The target is the UPF0235 protein D6731_14065 from a Planctomycetota bacterium.

Target sequence: MSGRLELVPSDSGVLVRVAARPGAARSAIQGVLGGALKVAVAAPPEKGKANKELTRFLARRLGVRRAQVSLVSGEASRSKTIRIDGLCEAEVRARLADPG

Starting binder: MSREELERRLREKARMYAQWYRENHPEPLRAWQAGEDREELLEVREPLLLHAADSVGVDEDDDEAREIFARLFAEEFGVPYYPR

Computed backbone of the complex, before any changes:
């Protein structure tokens, strides 16, 4: 359906672009579009909680600690860049490609 | 903070979250209220507990806070009480 998820290795970890979709009843990966990971985000209607929920959800999906997933850019935007520490590119790709 | 004050603050959060679900996601809420989809409800409750604990300034692993929130969540959402 969509193209391949783009993952960028870096000195500090692996970078992934995320297209976040707020207002969902449950957080879930919805696929890949334009190289970005589409993620539905279910967060309370409180300032900063959508970003906190996004990083929590991805950490759980990847099987890493919350501190290993951080928002690099796009704090106020649906288009975000996320850094993931402690996994290689192949591991990230495999874990994010599985159905949720 | 006293248990009474903690309960008051956590209820305020649970009430706000419940209102949001009533307004924005009534269908899954009705299913949970009917006792359906327990596993999904608990997957929703856990991050809400984390966010509530963060907002109130308590450790999300605090047994007292978790017990209080589970009860208040059930009350405010109108769903069955699940102690875990």
């Amino acid at each position: 359906m969509s193209g391949r998820l783009e993952l960028v290795p870096s000195d500090s970890g692996v970078l992934v672009r995320v297209a976040a979709r707020p207002g969902a009843a449950r957080s879930a990966i919805q696929g890949v579009l334009g190289g970005a990971l589409k993620v539905a985000v279910a967060a309370p209607p409180e300032k900063g909680k959508a970003n906190k929920e996004l990083t929590r959800f991805l950490a759980r999906r990847l099987g890493v600690r919350r501190a290993q997933v951080s928002l690099v850019s796009g704090e106020a935007s649906r288009s975000k860049t996320i850094r993931i520490d402690g996994l290689c590119e192949a591991e990230v790709r495999a874990r994010l490609a599985d159905p949720g | 903070m006293s248990r009474e004050e903690l309960e008051r603050r956590l209820r305020e959060k649970a009430r706000m979250y419940a209102q949001w679900y009533r307004e924005n996601h009534p269908e899954p809420l009705r299913a949970w209220q009917a006792g359906e989809d327990r596993e999904e409800l608990l997957e929703v409750r856990e991050p809400l507990l984390l966010h509530a604990a963060d907002s109130v300034g308590v450790d999300e692993d605090d047994d007292e806070a978790r017990e209080i929130f589970a009860r208040l969540f059930a009350e405010e959402f109108g769903v069955p009480y699940y102690p875990r």

All structures and binding effects here come from computation, not from measurement.

## Round 1: position 17

Q: What would you expect from applying Tyr17Lys to the binder?

A: Expect weaker binding, likely. In the binder's first helix, Tyr17 rests against the target's Pro44 and hydrogen-bonds to its Glu46. With lysine, no reliable complex emerges. Its charge could suit Glu46, but the flat ring against the proline may matter more. The starting design remains the baseline.

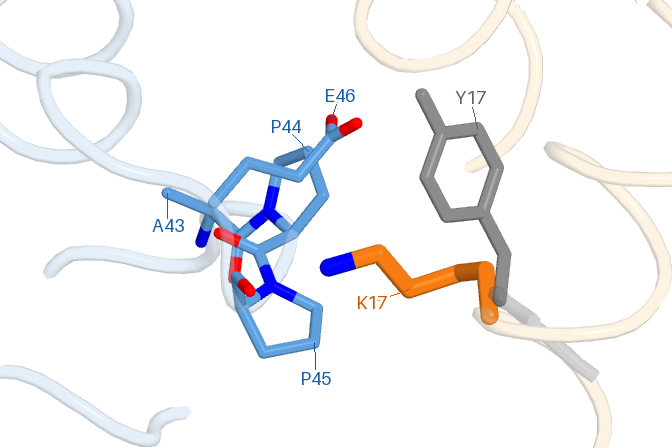
Tyr17Lys overlaid on the earlier pose near Pro44 and Glu46, with the old side chain gray, the new one orange and target residues blue. Each close-up shows one of several predicted models, with close polar atoms joined by dashes; the text follows the consensus of the predictions, so the two can differ.

## Round 2: positions 50 and 51

Q: My colleague predicts that Leu50Ser + His51Leu binds more poorly than the baseline. Is that so?

A: No, predicted binding is comparable, and the baseline stays. Both edits lie in the binder's third helix. Position 50 trades packing on the target's Arg56 for a hydrogen bond to its Arg66. His51 lies against the target's Pro44, Lys49, Lys52 and Glu53, hydrogen-bonding to Lys49 through backbone and to Glu53. Leucine loses those bonds but packs against Ala43 and both lysines, while the binder's Trp20 gains contact with Pro44. Gains and losses may cancel.

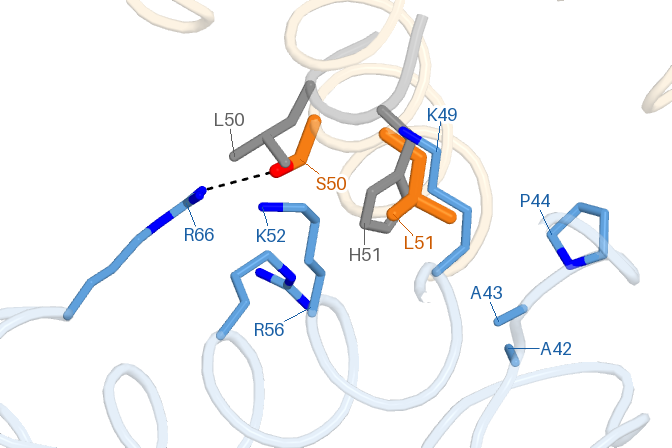
Leu50Ser + His51Leu beside the target's Ala43, Lys49, Lys52, Arg56 and Arg66.

## Round 3: position 55

Q: Is the Ser55Tyr variant predicted to bind more strongly?

A: No, it appears to bind more weakly and is dropped. Ser55, in the third helix, hydrogen-bonds to the target's Lys49. Tyrosine also has a hydroxyl, but on a large ring that may not fit here, and the binder's placement becomes uncertain.

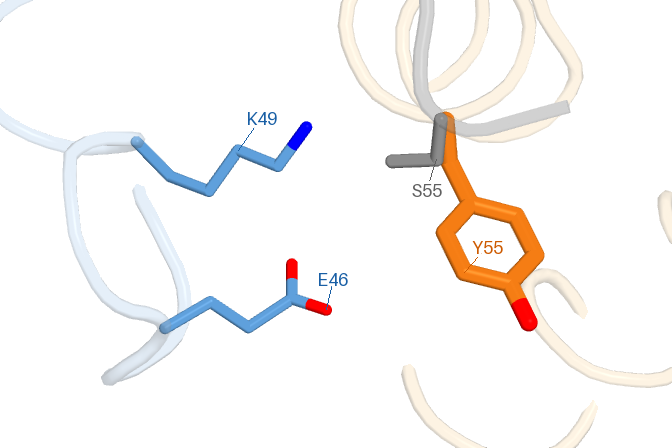
Ser55Tyr near the target's Glu46 and Lys49.

## Round 4: positions 40 and 47

Q: Glu40Asp + Pro47Glu: good idea or bad idea for binding?

A: Bad idea; predicted binding drops, so the baseline stands. In the third helix, Glu40 forms a salt bridge with the target's Arg26, and Pro47 leans on its Arg56. Acids look like natural partners for arginines, yet the variant finds no dependable pose. Either edit could be responsible.

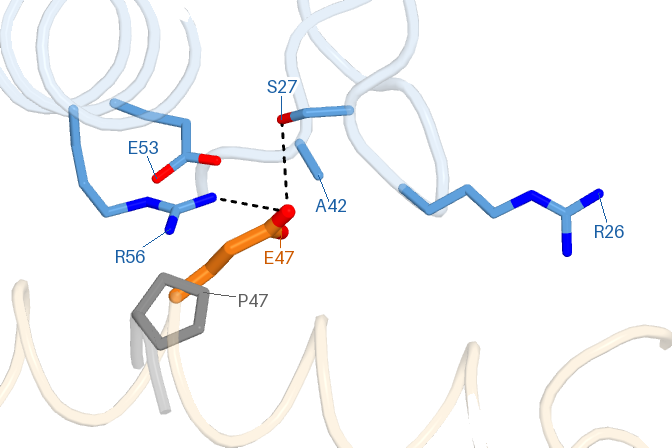
Pro47Glu near the target's Ala42, Glu53 and Arg56.

## Round 5: positions 25 and 54

Q: What would you expect from His25Pro + Asp54Ser?

A: Expect weaker binding, and no change of baseline. The binder's loop residue His25 hydrogen-bonds to the backbone of the target's Gly23 and Ala25. Asp54, in the third helix, pairs with the target's Lys49 and Lys52. Proline cannot donate a hydrogen bond and serine has no charge, so either could explain the poorly defined complex.

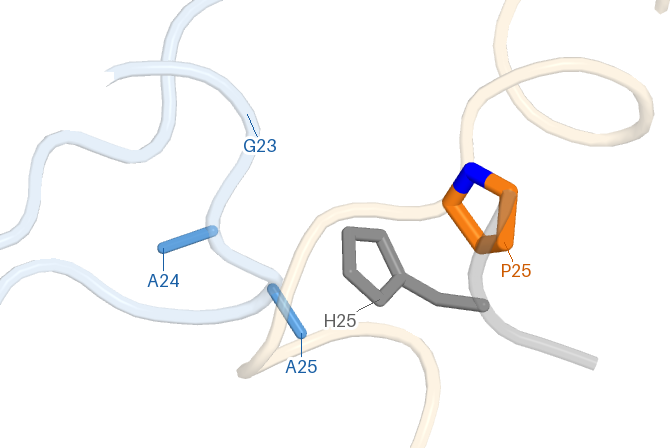
His25Pro overlaid on the earlier pose beside the target's Gly23, Ala24 and Ala25.

## Round 6: positions 50 and 51

Q: My colleague expects Leu50Ala + His51Leu to weaken binding. Do you agree?

A: No, computed binding is comparable, and neither edit is kept. Ala50 only grazes the target's Arg56 and Arg66. Leu51 lacks histidine's hydrogen bonds but meets the target's Ala43 and Lys49, and the binder's Trp20 again reaches Pro44. Leucine's bulk at position 50 seems dispensable in this pairing.

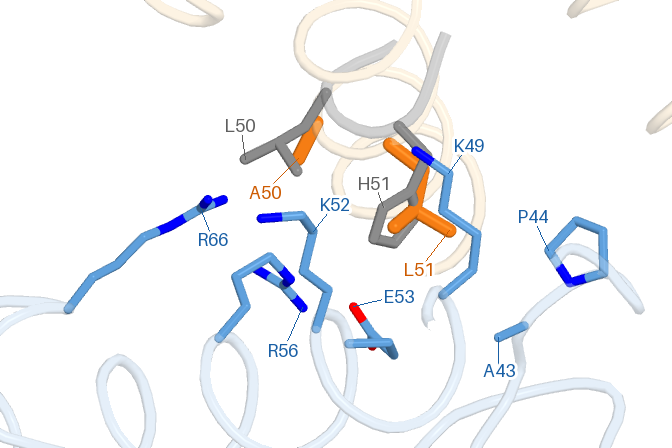
Leu50Ala + His51Leu near the target's Ala43, Lys49, Arg56 and Arg66.

## Round 7: positions 51 and 55

Q: Is His51Met + Ser55Tyr predicted to bind more strongly?

A: No, it appears weaker and is set aside. Both original residues hydrogen-bond to the target's Lys49, and without them the binder has no clear docking position. Ser55Tyr did poorly alone, so this says little about methionine.

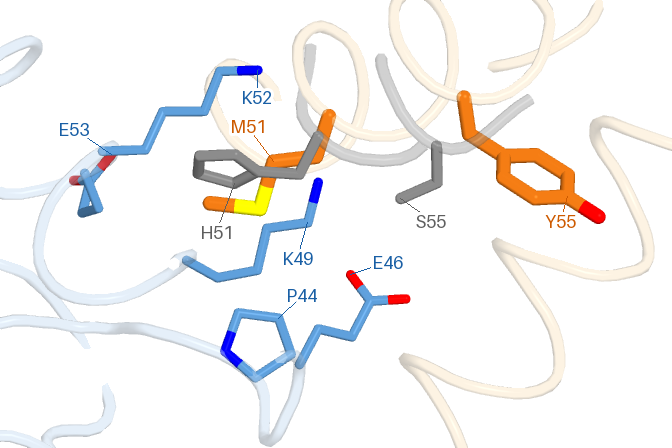
His51Met + Ser55Tyr near the target's Pro44, Lys49 and Glu53.

## Round 8: positions 50 and 51

Q: Leu50Asp + His51Phe: good idea or bad idea?

A: Neither, really. Predicted binding holds steady, as does the baseline. Asp50 gives up the target's Arg56 and finds no lasting partner. Phe51 covers the same residues as histidine without its hydrogen bonds, suggesting that a ring's shape does much of the work. The target's Lys52 switches its salt bridge from the binder's Asp54 to Glu60, and the binder's Pro47 gains contact with the target's Glu53.

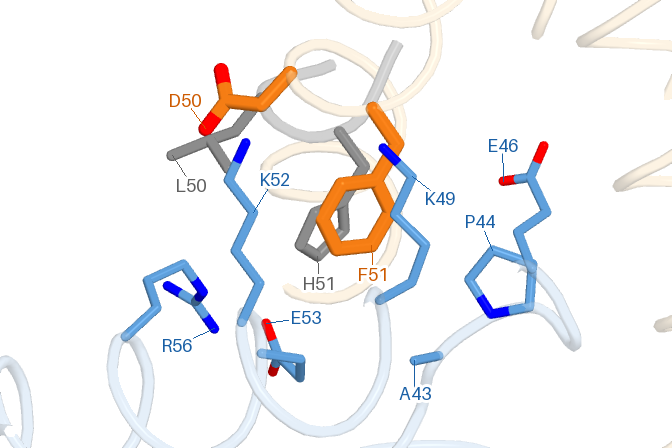
Leu50Asp + His51Phe among the target's Pro44, Lys49, Lys52, Glu53 and Arg56.

## Round 9: positions 48 and 54

Q: What would you expect from Leu48Arg + Asp54Glu?

A: Expect weaker binding, likely; the pair is discarded. Leu48, in the third helix, makes a nonpolar contact with the target's Pro44, which a charged arginine may suit badly. Glutamate keeps Asp54's charge but may be too long for the target's Lys49 and Lys52. With the pose unresolved, both explanations remain guesses.

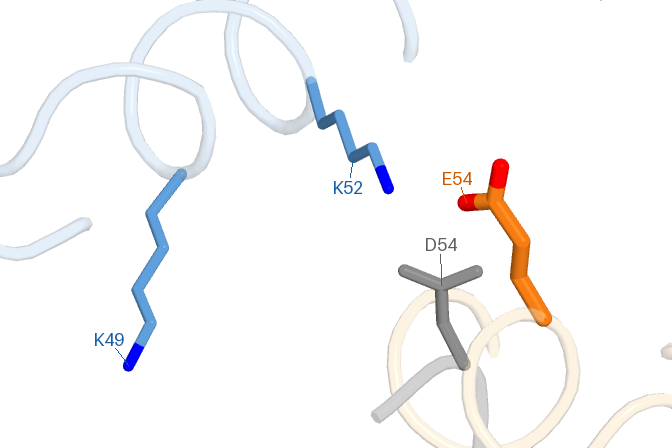
Asp54Glu beside the target's Lys49 and Lys52.

## Round 10: position 40

Q: My colleague predicts that Glu40Ala binds more poorly. Is that true?

A: No, modelled binding is comparable, and the edit is not adopted. Alanine still touches the target's Arg26 but cannot form glutamate's salt bridge. That bridge apparently adds little, as is common for charge pairs exposed to water.

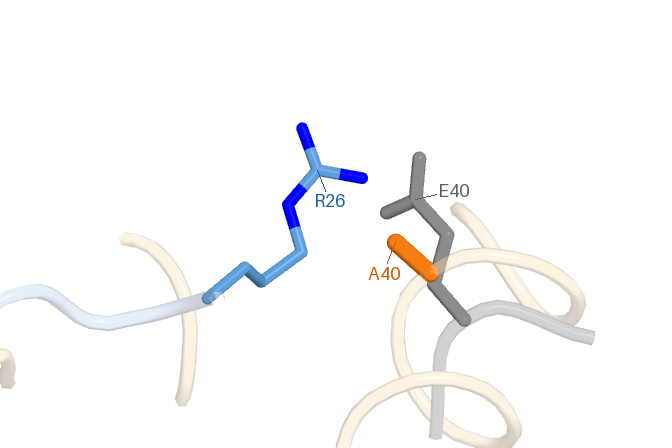
Glu40Ala beside the target's Arg26.

## Round 11: positions 51 and 54

Q: Is His51Arg + Asp54Trp predicted to bind more strongly?

A: No, it appears to bind more weakly, leaving the baseline unchanged. The pair puts a positive charge near the target's Lys49 and Lys52 and replaces their acidic partner with a bulky ring. Repulsion or crowding could explain why no convincing complex forms.

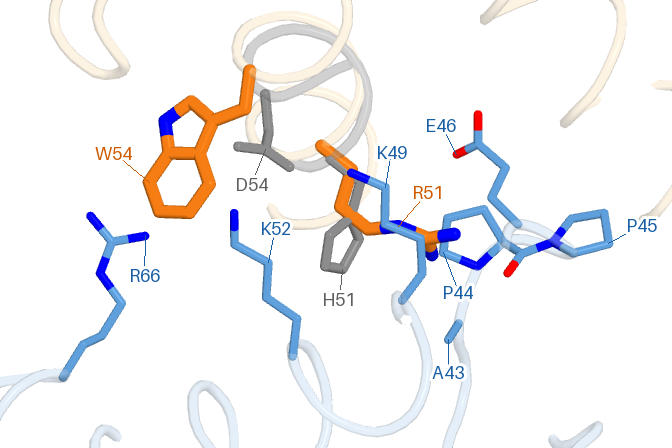
His51Arg + Asp54Trp overlaid on the earlier pose near the target's Pro44, Lys49 and Lys52.

## Round 12: positions 43 and 60

Q: Good idea or bad idea: Glu43Tyr + Glu60Arg?

A: Bad idea; predicted binding falls, and both are dropped. Glu43, in the third helix, just brushes the target's Arg26, while Glu60, in a binder loop, forms a salt bridge with its Arg66. The variant's pose is unreliable. Charge reversal at position 60 is a plausible cause, though the tyrosine may contribute.

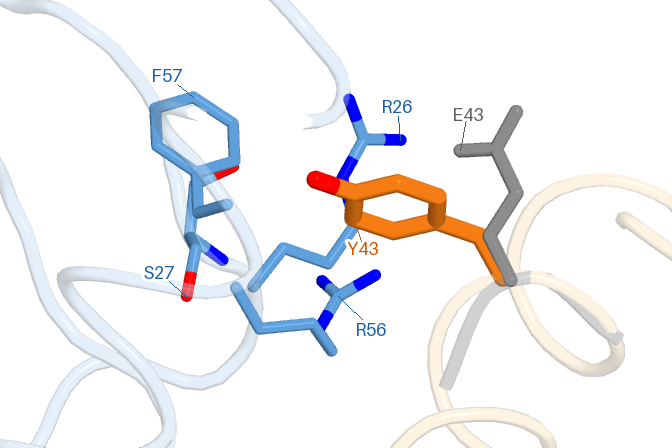
Glu43Tyr overlaid on the earlier pose near the target's Arg26 and Arg56.

## Round 13: position 50

Q: What would you expect from Leu50Ile?

A: Expect much stronger binding; this becomes the baseline. Leucine packs against the target's Arg56, whereas isoleucine, which branches closer to the backbone, only skims Arg56 and Arg66. These contacts do not explain so large a gain.

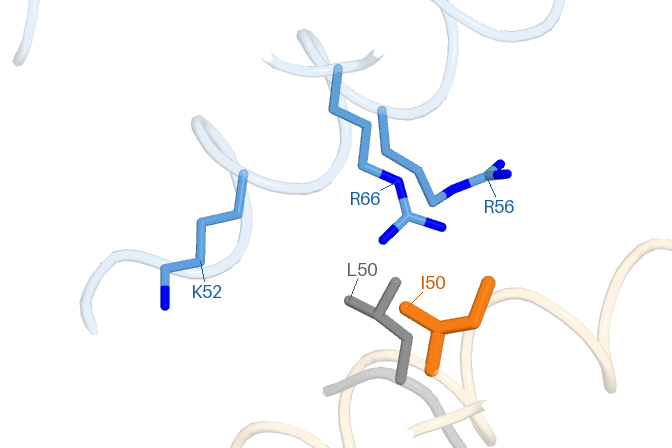
Leu50Ile near the target's Lys52, Arg56 and Arg66.

## Round 14: positions 16 and 51

Q: My colleague expects Met16Asn + His51Asn to bind more poorly than the baseline. Your opinion?

A: Yes, predicted binding is far weaker, so the Ile50 baseline stays. Met16, in the first helix, lies against the target's Pro45 and Glu46, and His51 spans Pro44 and the nearby target helix. Short, polar asparagines probably cannot cover these surfaces, and no trustworthy pose remains. Their separate effects are unknown.

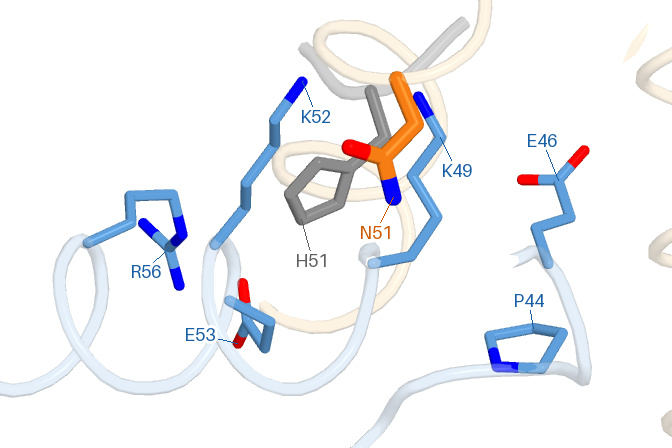
His51Asn near the target's Pro44, Lys49, Lys52 and Glu53.

## Round 15: positions 17 and 20

Q: Is Tyr17Leu + Trp20Ser predicted to bind more strongly?

A: No, it appears far weaker and is discarded. In the baseline's first helix, Tyr17 covers the target's Pro44 and Pro45 and bonds to Glu46, while Trp20 rests on Gly23 and Pro45. Aromatic rings pack well on prolines, and removing both probably explains why the binder no longer settles in place.

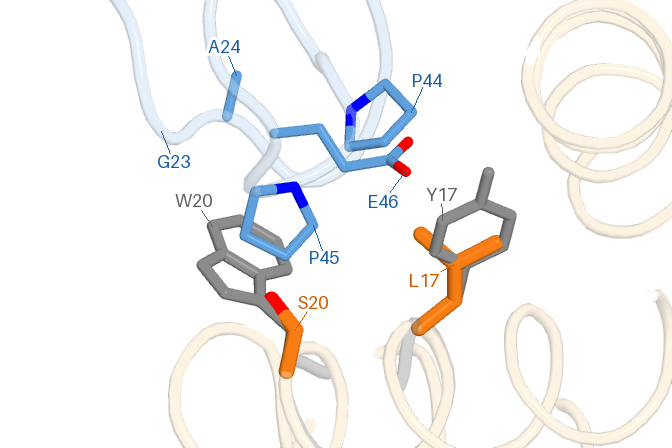
Tyr17Leu + Trp20Ser overlaid on the earlier pose near the target's Gly23, Pro44, Pro45 and Glu46.

## Round 16: positions 39 and 47

Q: Glu39Arg + Pro47Ala: good idea or bad idea?

A: Good idea; predicted affinity rises, and both edits join the baseline. Position 39, in the third helix, has no persistent target contact before or after. Pro47 presses on the target's Arg56, while alanine only lightly meets Glu53 and Arg56. Contacts offer no explanation. Removing a proline may steady the helix, but neither edit is tested alone.

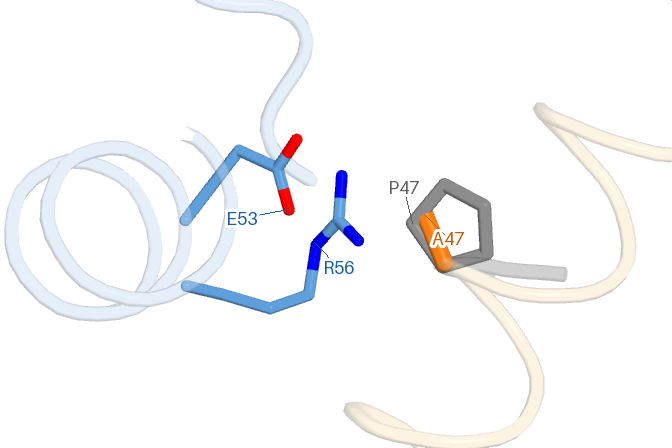
Pro47Ala beside the target's Glu53 and Arg56.

## Round 17: positions 16 and 51

Q: What would you expect from Met16Arg + His51Leu?

A: Expect much weaker binding; the baseline stays. Arg16 turns methionine's packing on the target's Glu46 into a salt bridge. However, Leu51 retains only the target's Lys49 and Lys52, without hydrogen bonds, and the binder's Leu48 loses Pro44. The new bridge may not repay those losses. His51Leu was tolerated in earlier pairings, so it cannot simply take the blame.

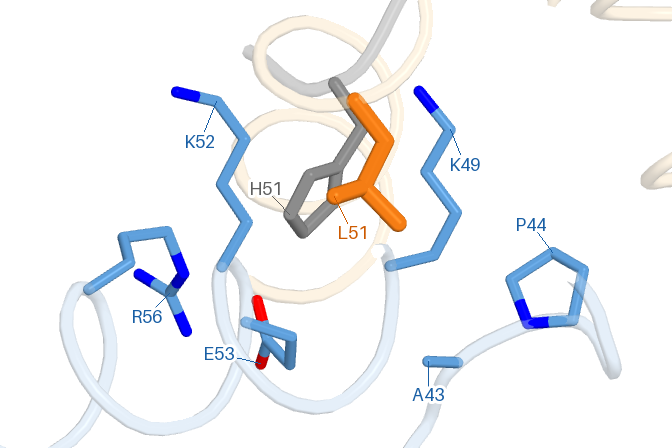
His51Leu near the target's Pro44, Lys49, Lys52 and Glu53.

## Round 18: positions 40 and 47

Q: My colleague predicts poorer binding for Glu40Met + Ala47Thr. Is that so?

A: Yes, the prediction agrees, and neither is kept. Met40 touches the target's Arg26 without a salt bridge, and Thr47 adds only a faint contact with its Ala42. Losing that bridge was harmless in round 10, so the cause may be methionine's bulk or threonine's poorer fit in a helix.

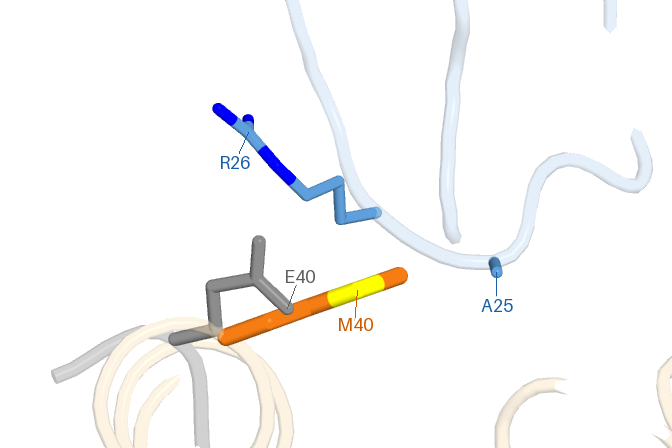
Glu40Met near the target's Ala25 and Arg26.

## Round 19: positions 40 and 50

Q: Is Glu40Ala + Ile50Ser predicted to bind more strongly?

A: Yes, it appears stronger and becomes the baseline. Ala40 keeps contact with the target's Arg26, whose salt bridge is now with the binder's Glu43. Ile50, which packs on the target's Arg56 in the outgoing baseline, gives way to a serine that hydrogen-bonds to Arg66. That bond may help, but Glu40Ala was tested alone only on the starting design, so the credit stays with the pair.

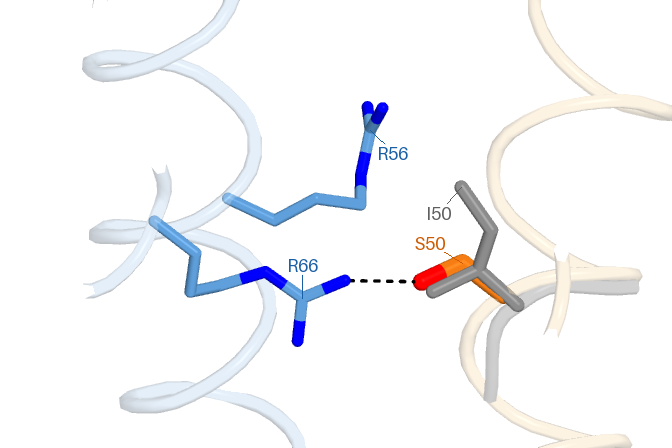
Ile50Ser near the target's Arg56 and Arg66.

## What the target wants

The best design comes from round 19 and differs from the start by Glu39Arg + Glu40Ala + Pro47Ala + Leu50Ser. It has a confidently modelled interface and is predicted to bind far more strongly than the starting binder.

Final binder: MSREELERRLREKARMYAQWYRENHPEPLRAWQAGEDRRALLEVREALLSHAADSVGVDEDDDEAREIFARLFAEEFGVPYYPR

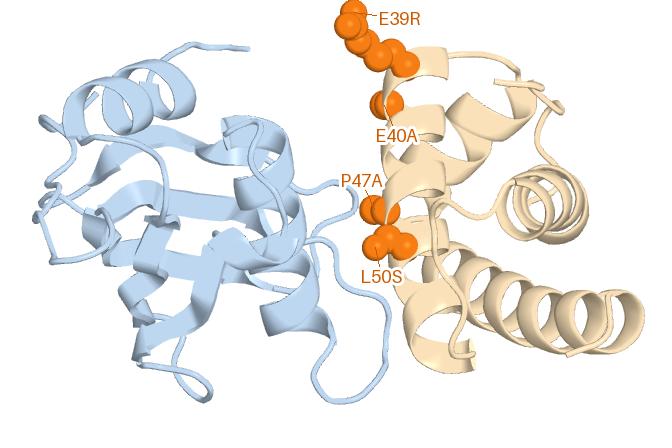
The final complex, with the target pale blue, the binder pale orange and the changed side chains as orange spheres.

The predictions favor keeping the binder's Tyr17, Trp20 and Leu48 as aromatic and nonpolar cover for the target's Pro44 and Pro45, with Lys13 and Met16 meeting its Glu46. The binder's Tyr21, never edited, and His25 supply hydrogen bonds to the target's backbone at Gly23 and Ala25. At binder position 51, histidine combines packing with hydrogen bonds, though phenylalanine and leucine pass in some pairings.

The target's basic residues are met by acidic or small polar binder side chains: Glu43 for Arg26, Asp54 for Lys49 and Lys52, Ser55 for Lys49, and Ser50 and Glu60 for Arg66. The predicted gains come from editing the third helix at positions 39, 40, 47 and 50, ending with small residues at the last three, although isoleucine also does well at 50.

The predictions argue against lysine at binder position 17 and tyrosine at 55. Less firmly, since the evidence comes from paired edits, they warn against replacing Met16, Trp20 or Asp54, and against pointing positive charges at the target's lysines and arginines.